Designing a small binder for a four-helix bundle

The site on this target, a four helix bundle protein from the Microgenomates group, mixes aromatic and aliphatic side chains with charged ones. A binder must cover the greasy patches without stranding the charges beside them.

Target sequence: MTIYHKKLASGDWKQLSFLEQMAHIGSEVIRAVNWKERNKAIADKALERALELIDLTRNTDRTVSQLRELCRVRELLIDFYFGFGNYISSKEEWEKYFYQVTYAAQLKRQK

The starting binder has 70 residues and three helices: MPKIPKKSISSIRIIRQIFQDFLNLIGKGDPDDEEKLLESLVSKFKKKFPDDEYKDDIKDAKDLLKDIFD

This is the structural model for those sequences.
Amino acid sequence: MTIYHKKLASGDWKQLSFLEQMAHIGSEVIRAVNWKERNKAIADKALERALELIDLTRNTDRTVSQLRELCRVRELLIDFYFGFGNYISSKEEWEKYFYQVTYAAQLKRQK
Amino acid sequence: MPKIPKKSISSIRIIRQIFQDFLNLIGKGDPDDEEKLLESLVSKFKKKFPDDEYKDDIKDAKDLLKDIFD
């Protein structure tokens, strides 16, 4: 666990909304999928950070529906990144999904 | 290896499509009617995908969006 994630685990992460947590996860996921074929070391580190943030979110007091969505994201991400082939997904679908998540987070903040 | 039950690609895409469609509606519409927009959208998807196989997926998407925009 990075020093940044250790500080977040101590309290600050729980202050964020689910959408804000998902937006942070998405930043790391997009970095991982964009670098996967360009620089494996960069991509692997981004994936590790994404999975750590997912685990931190799972330890936040979230509803069952939020936890189910998070678990779907985690399973699909691992399957896609390591090429296990249990699901059909693409880099474009990951980019679209997290763009929508970030947009939702911005809409909720403007209210 | 994984313990989580697998879902078909159609199930996952239905959940994501409801999410995307709802965000498009509230970005264009009156925010005071978000719950009515969500119920209308859910009703449309229940009609389009009437099979029992997708019933829980549509409910999951509804509950997720209610929890997010509550």
């Amino acid at each position: 666990m990075t020093i940044y994630h250790k500080k977040l685990a101590s309290g600050d992460w729980k202050q964020l909304s689910f959408l804000e947590q998902m937006a942070h996860i998405g930043s790391e996921v997009i970095r991982a999928v964009n670098w996967k074929e360009r620089n494996k070391a960069i991509a692997d580190k981004a994936l590790e950070r994404a999975l750590e943030l997912i685990d931190l979110t799972r330890n936040t007091d979230r509803t069952v529906s939020q936890l189910r969505e998070l678990c779907r994201v985690r399973e699909l991400l691992i399957d896609f990144y390591f090429g296990f082939g249990n699901y059909i997904s693409s880099k474009e679908e990951w980019e679209k999904y997290f763009y929508q998540v970030t947009y939702a987070a911005q809409l909720k903040r403007q209210k | 290896m994984p313990k989580i039950p697998k879902k078909s690609i159609s199930s996952i895409r239905i959940i994501r499509q409801i999410f995307q469609d709802f965000l498009n509606l509230i970005g264009k519409g009156d925010p005071d009617d978000e719950e009515k927009l969500l119920e209308s959208l859910v009703s449309k998807f229940k009609k389009k995908f009437p099979d029992d196989e997708y019933k829980d997926d549509i409910k999951d998407a509804k509950d997720l969006l209610k929890d997010i925009f509550d």

All structures here, and all verdicts on binding, come from computation rather than measurement. Each variant is compared with the template, the best design so far, and its mutations carry forward only if it becomes the new template. Mutated positions always belong to the binder.

Q: What do P5H, I15D and F19V do? Loop residue P5 grazes target Y87, while on helix 1, I15 rests against target R72 and F19 against Q100 and V101.

A: The predicted effect is strongly negative, and no reliable pose emerges. Shrinking one hydrophobic side chain and charging another probably weakens the face of helix 1.

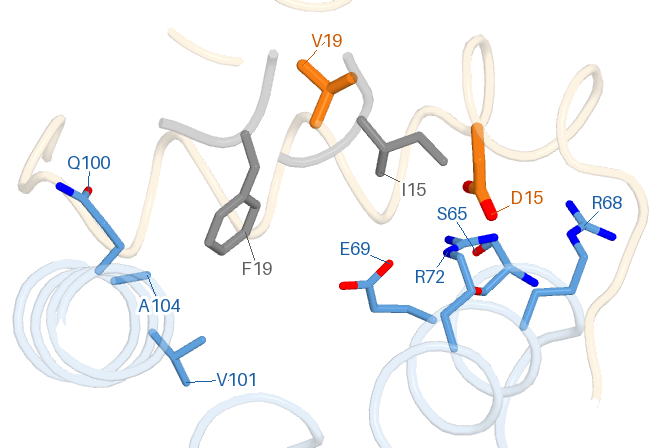
F19V and I15D overlaid on the template's pose near target R72, Q100 and V101, with old side chains gray, new ones orange and target residues blue. Throughout, dashed lines are the polar contacts of just the one model drawn; the discussion ignores those that don't recur across predictions.

Q: How about I4L, I9P and L64K? Loop residue I4 touches target C71, I9 on helix 1 brushes I88, and L64 on helix 3 meets S65, Q66 and E69.

A: The variant is much less likely to bind, by the model, which cannot place it. Proline may disturb the helix, and lysine may be costly to bury.

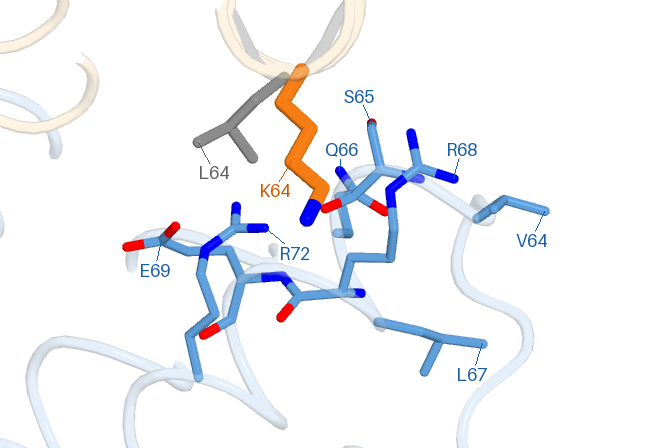
L64K overlaid on the template's pose near target S65, Q66 and E69.

Q: What follows from M1H, F19Y and Q20L? M1 has no lasting contact, F19 lies on target Q100 and V101, and Q20 on K96 and Q100.

A: The predicted effect is negative, with docking uncertain. Tyrosine's hydroxyl may fit poorly, but three changes share the result.

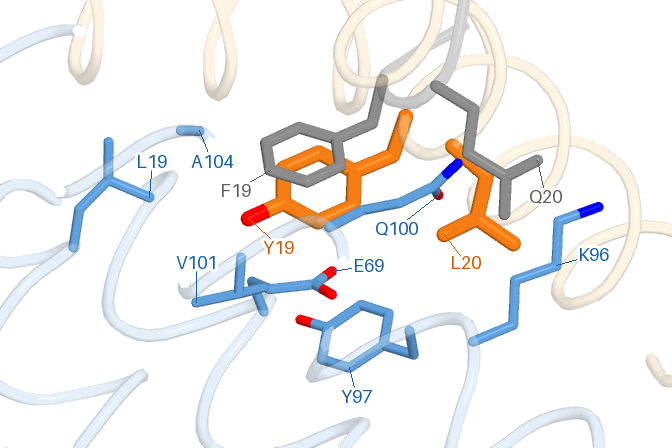
F19Y and Q20L near target K96, Q100 and V101.

Q: What about L23M with D63Y? L23 on helix 1 covers target Q100 and A104, and D63 on helix 3 skims S65.

A: The modelled interface deteriorates. Without a dependable pose, the contacts offer no explanation.

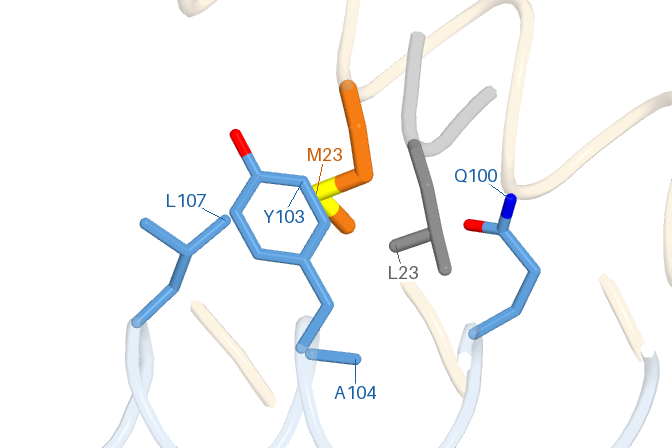
L23M near target Q100, Y103 and A104.

Q: How do I9G, L64I and D67E fare? I9 brushes target I88, L64 meets S65, Q66 and E69, and D67 on helix 3 hydrogen-bonds to T63 and S65.

A: The modelled interface improves, and this becomes the template. The pose shifts: I64 sits against target F18, L19 and E69, while E67 hydrogen-bonds to S17 and the backbone of F18 and L19. Glutamate's extra reach plausibly lets it accept bonds from backbone NH groups at this helix start. G9 still only brushes target I88, and binder I12 trades target Y87 for W94 and Y97.

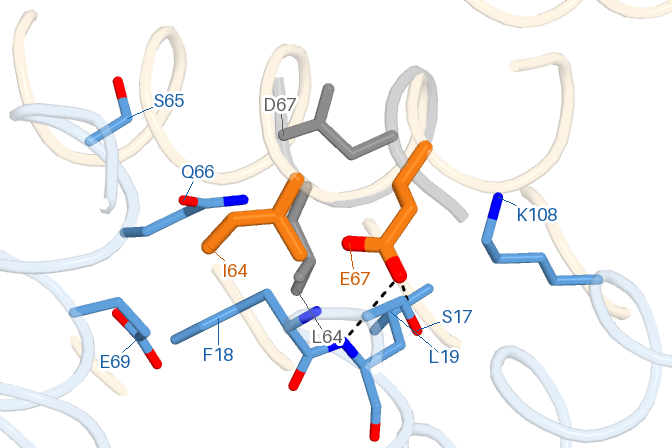
D67E and L64I near target S17, F18, L19 and E69, with the old binder overlaid on the new pose.

Q: What happens with G27V, D57E and E67R? Loop residue G27 grazes target Y103, D57 on helix 3 forms a salt bridge with R72, and E67 bonds to S17, F18 and L19.

A: Predicted binding falls sharply, leaving no trustworthy pose. Arginine donates hydrogen bonds, so it probably cannot replace an acceptor.

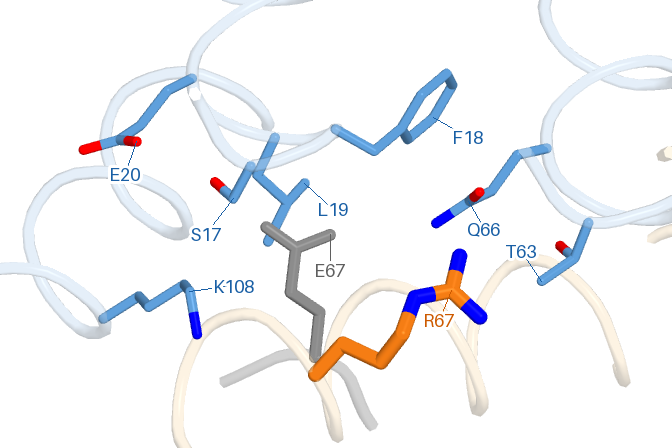
E67R overlaid on the template's pose near target S17, F18 and L19.

Q: And D57H with D60E? D57 pairs with target R72, and D60, also on helix 3, pairs with R68 and R72 and hydrogen-bonds to S65.

A: Binding becomes far less likely, by the model, and no clear placement is found. D60E keeps the charge, so length may matter there, though D57H also removes a salt bridge.

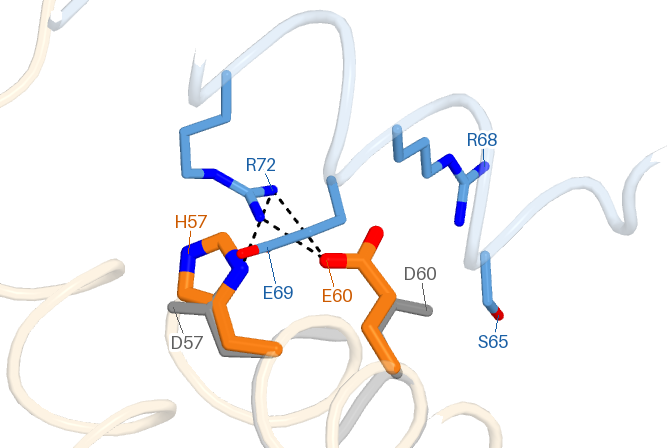
D60E and D57H near target S65, R68 and R72.

Q: What do D60L and D63N bring? Both aspartates hydrogen-bond to target S65, and D60 also bridges R68 and R72.

A: The predicted effect is severely negative, with no convincing complex. Removing two acids likely leaves the target's arginines poorly compensated.

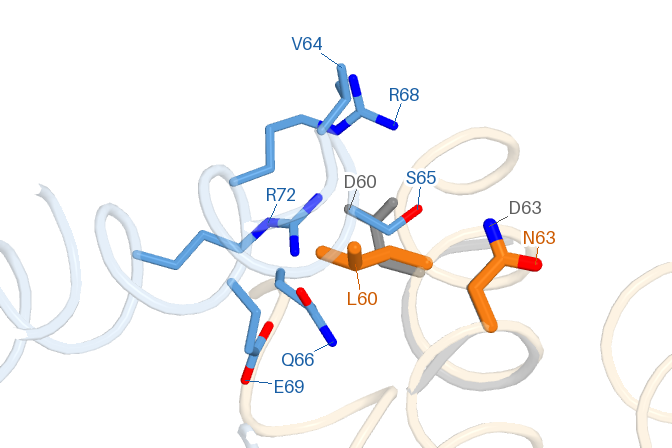
D60L and D63N overlaid on the template's pose near target S65, R68 and R72.

Q: What comes of F19Y, L23I and E67R? F19 contacts target Q100 and V101, L23 covers Q100, Y103 and A104, and E67 bonds to S17, F18 and L19.

A: The modelled interface deteriorates badly and the pose is unresolved. Charge reversal at 67 is again a suspect, though packing on helix 1 may also suffer.

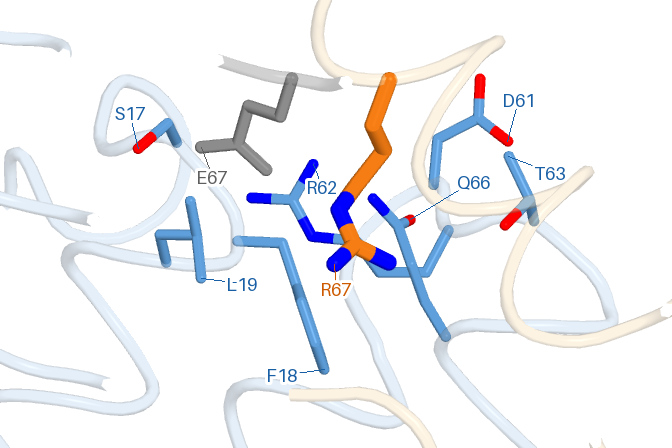
E67R overlaid on the template's pose near target S17, F18 and L19.

Q: How about I15N, L23F and E67Y? I15 now leans on target E69, L23 on Q100, Y103 and A104, and E67 bonds to S17, F18 and L19.

A: The model rates binding much less likely and settles on no pose. Two bulky rings may crowd the interface while asparagine removes greasy surface.

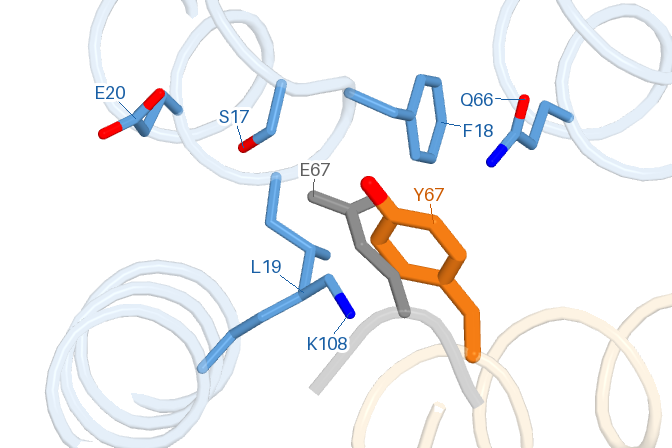
E67Y near target S17, F18, L19 and K108.

Q: What do K6R, Q20M and E67Q change? Loop residue K6 touches target I88, Q20 touches Q100, and E67 bonds to S17, F18 and L19.

A: The predicted effect is negative. R6 keeps target I88, M20 only grazes Q100, and binder I26 loses target L107. Q67 bonds to target Q66 and K108 instead of the helix start. Since glutamine is about glutamate's size, this suggests the charge matters.

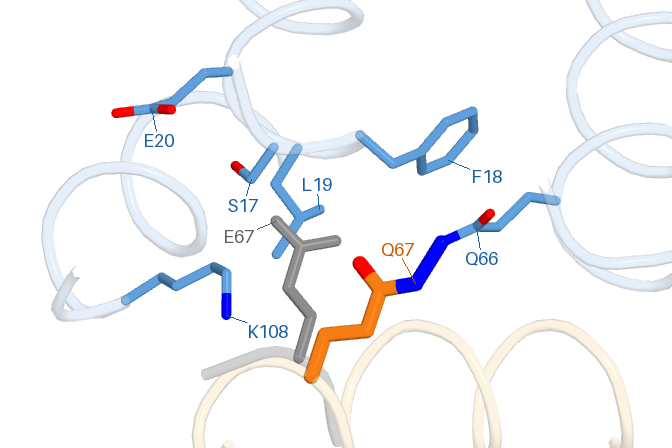
E67Q near target S17, F18, Q66 and K108.

Q: What about K7W, I12V and D63F? Loop residue K7 makes backbone bonds with target N86 and I88, I12 on helix 1 contacts L76, W94 and Y97, and D63 bonds to S65.

A: Predicted binding drops steeply, and docking is unreliable. Valine may underfill the aromatic patch, and phenylalanine cannot keep aspartate's hydrogen bond.

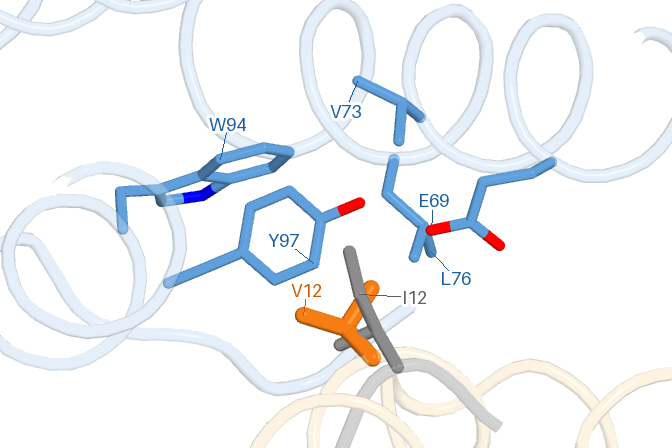
I12V near target L76, W94 and Y97.

Q: How do I12F and R16L fare? I12 contacts target L76, W94 and Y97, and R16, a turn along helix 1, lies against K96 and Y97.

A: This variant is more likely to bind, by the model, and becomes the template. F12 spreads over target S89, E93, W94 and Y97, while L16 keeps arginine's partners. The ring probably fills the patch better, and leucine removes a positive charge beside target K96. Either could be responsible.

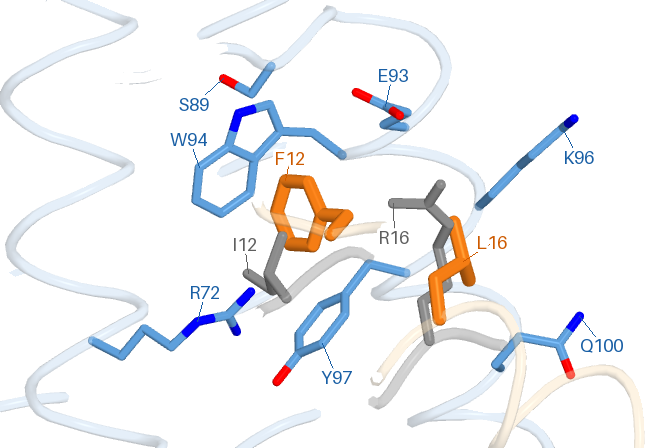
I12F and R16L near target E93, W94, K96 and Y97.

Q: What follows from S8L, G27K and D57P? Neither S8 on helix 1 nor G27 holds a steady contact, and D57 now only skims target R72.

A: The predicted effect is positive, so all three carry forward. L8 nestles against target R72, E75, L76 and Y87, P57 rests on R72, and K27 brushes Y103. Binder R13 gains a bond to the target's I88 backbone, and binder K59 one to target S65. Leucine's newly covered surface is a plausible contributor, though it is not tested alone.

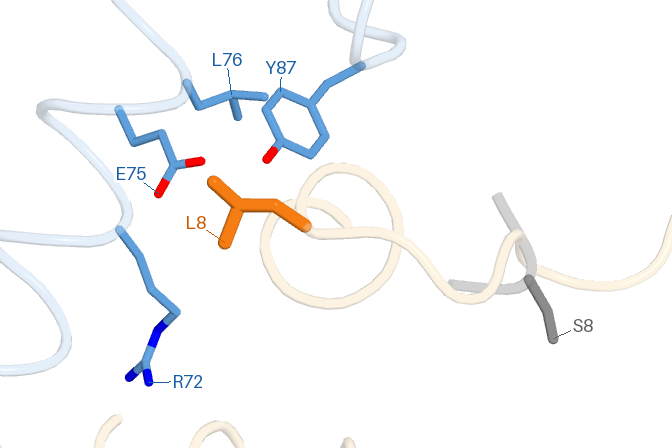
S8L near target R72, E75, L76 and Y87, with the old binder overlaid on the new pose.

Q: What happens with D56Y and E67R? D56 on helix 3 forms a salt bridge with target R68, and E67 bonds to S17, F18 and L19.

A: The modelled interface deteriorates greatly, with no credible pose. Both mutations remove an acid that had target partners, which likely explains it.

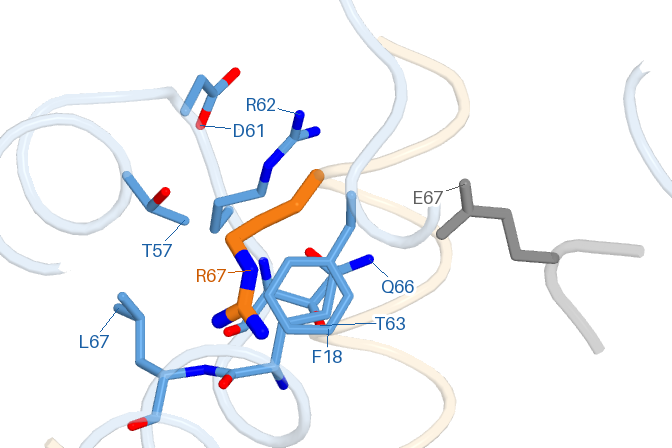
E67R overlaid on the template's pose near target F18, T63 and Q66.

Q: And F12N, D60W and E67A? F12 covers target L76, E93, W94 and Y97, D60 bridges R68 and R72, and E67 bonds to S17, F18 and L19.

A: The predicted effect is heavily negative, and the binder cannot be placed with confidence. Three apparent anchors change together, so none can be singled out.

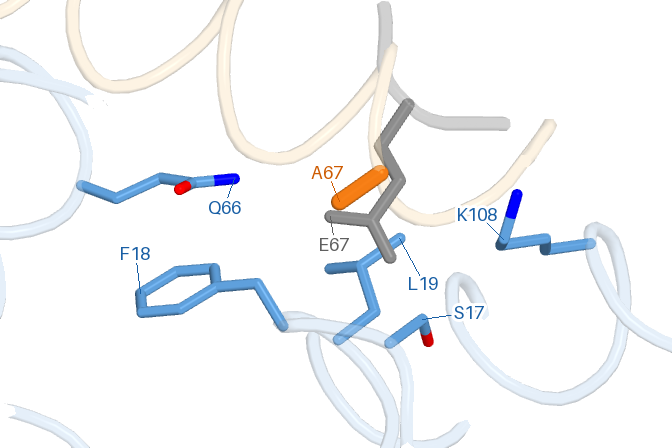
E67A overlaid on the template's pose near target S17, F18 and L19.

Q: What do L16K and I64T do? L16 lies against target E93, K96 and Y97, and I64 against F18 and E69.

A: Binding is far less likely, by the model. The pose shifts, neither new residue keeps a steady contact, and binder E67 loses target S17. Making both helices more polar probably loosens their packing against the target.

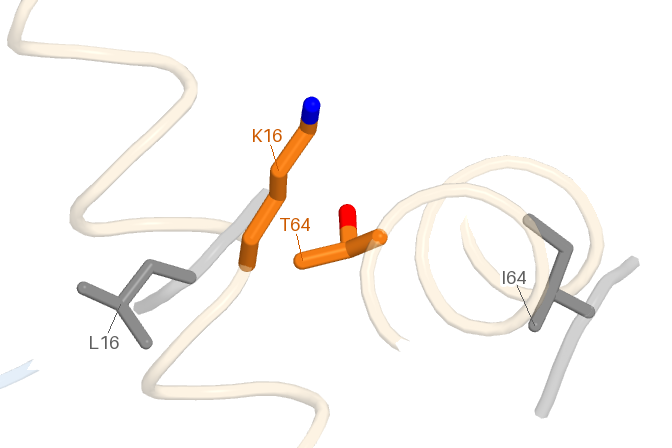
L16K and I64T with the old binder overlaid on the new pose, and no target residue near enough to draw.

Q: What comes of D60S, E67S and D70L? D60 bridges target R68 and R72, E67 bonds to S17, F18 and L19, and terminal D70 grazes K108.

A: The modelled interface deteriorates markedly. S60 merely brushes target E69, S67 bonds to Q66 instead, and L70 finds no stable partner. Binder L23 and F69 gain contact with target L107, but serine seems too short and too neutral to replace the acids.

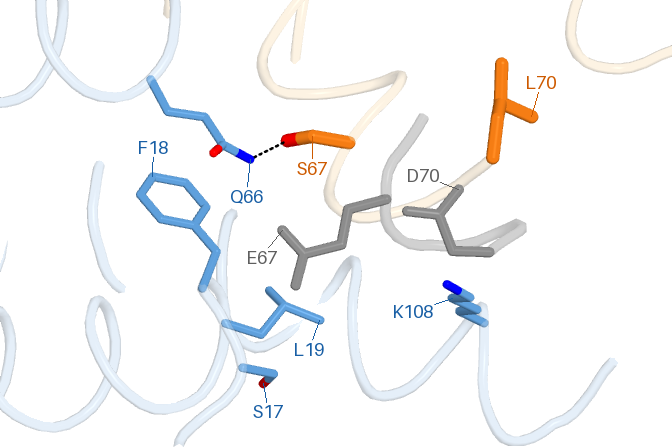
E67S and D70L with target S17, F18, Q66 and K108.

The best design carries S8L, I9G, I12F, R16L, G27K, D57P, L64I and D67E. It is predicted to be far better than the start, with a confidently modelled interface: MPKIPKKLGSSFRIILQIFQDFLNLIKKGDPDDEEKLLESLVSKFKKKFPDDEYKDPIKDAKDILKEIFD

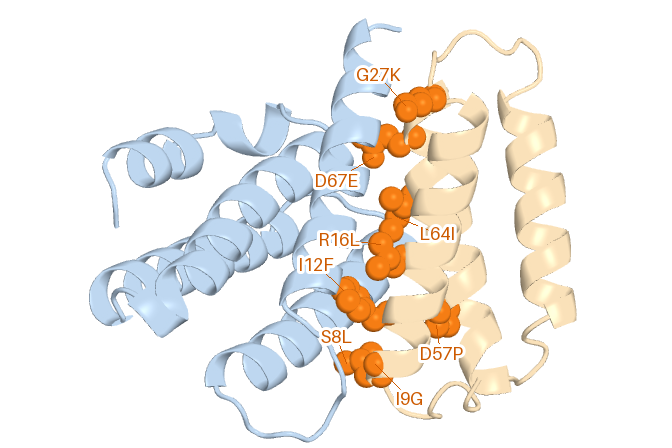
The final complex, with the target pale blue, the binder pale orange and mutated side chains as orange spheres.

Because mutations always came in groups, the lessons for single positions are inferences. On helix 1, the predictions favor a hydrophobic stripe: leucine at 8 against target L76 and Y87, phenylalanine at 12 against W94 and Y97, and isoleucine at 15, leucine at 16, phenylalanine at 19 and leucine at 23 covering E69 and the stretch from E93 to A104. Binder R13 and E34 add salt bridges to target E93 and K111.

On helix 3, they favor aspartates at 56, 60 and 63 facing target S65, R68 and R72, isoleucine at 64 against F18, and glutamate at 67 bonding to S17 and the adjoining backbone. They weigh against neutralizing or reversing those acids, lengthening D60, and putting smaller or more polar side chains at the hydrophobic anchors.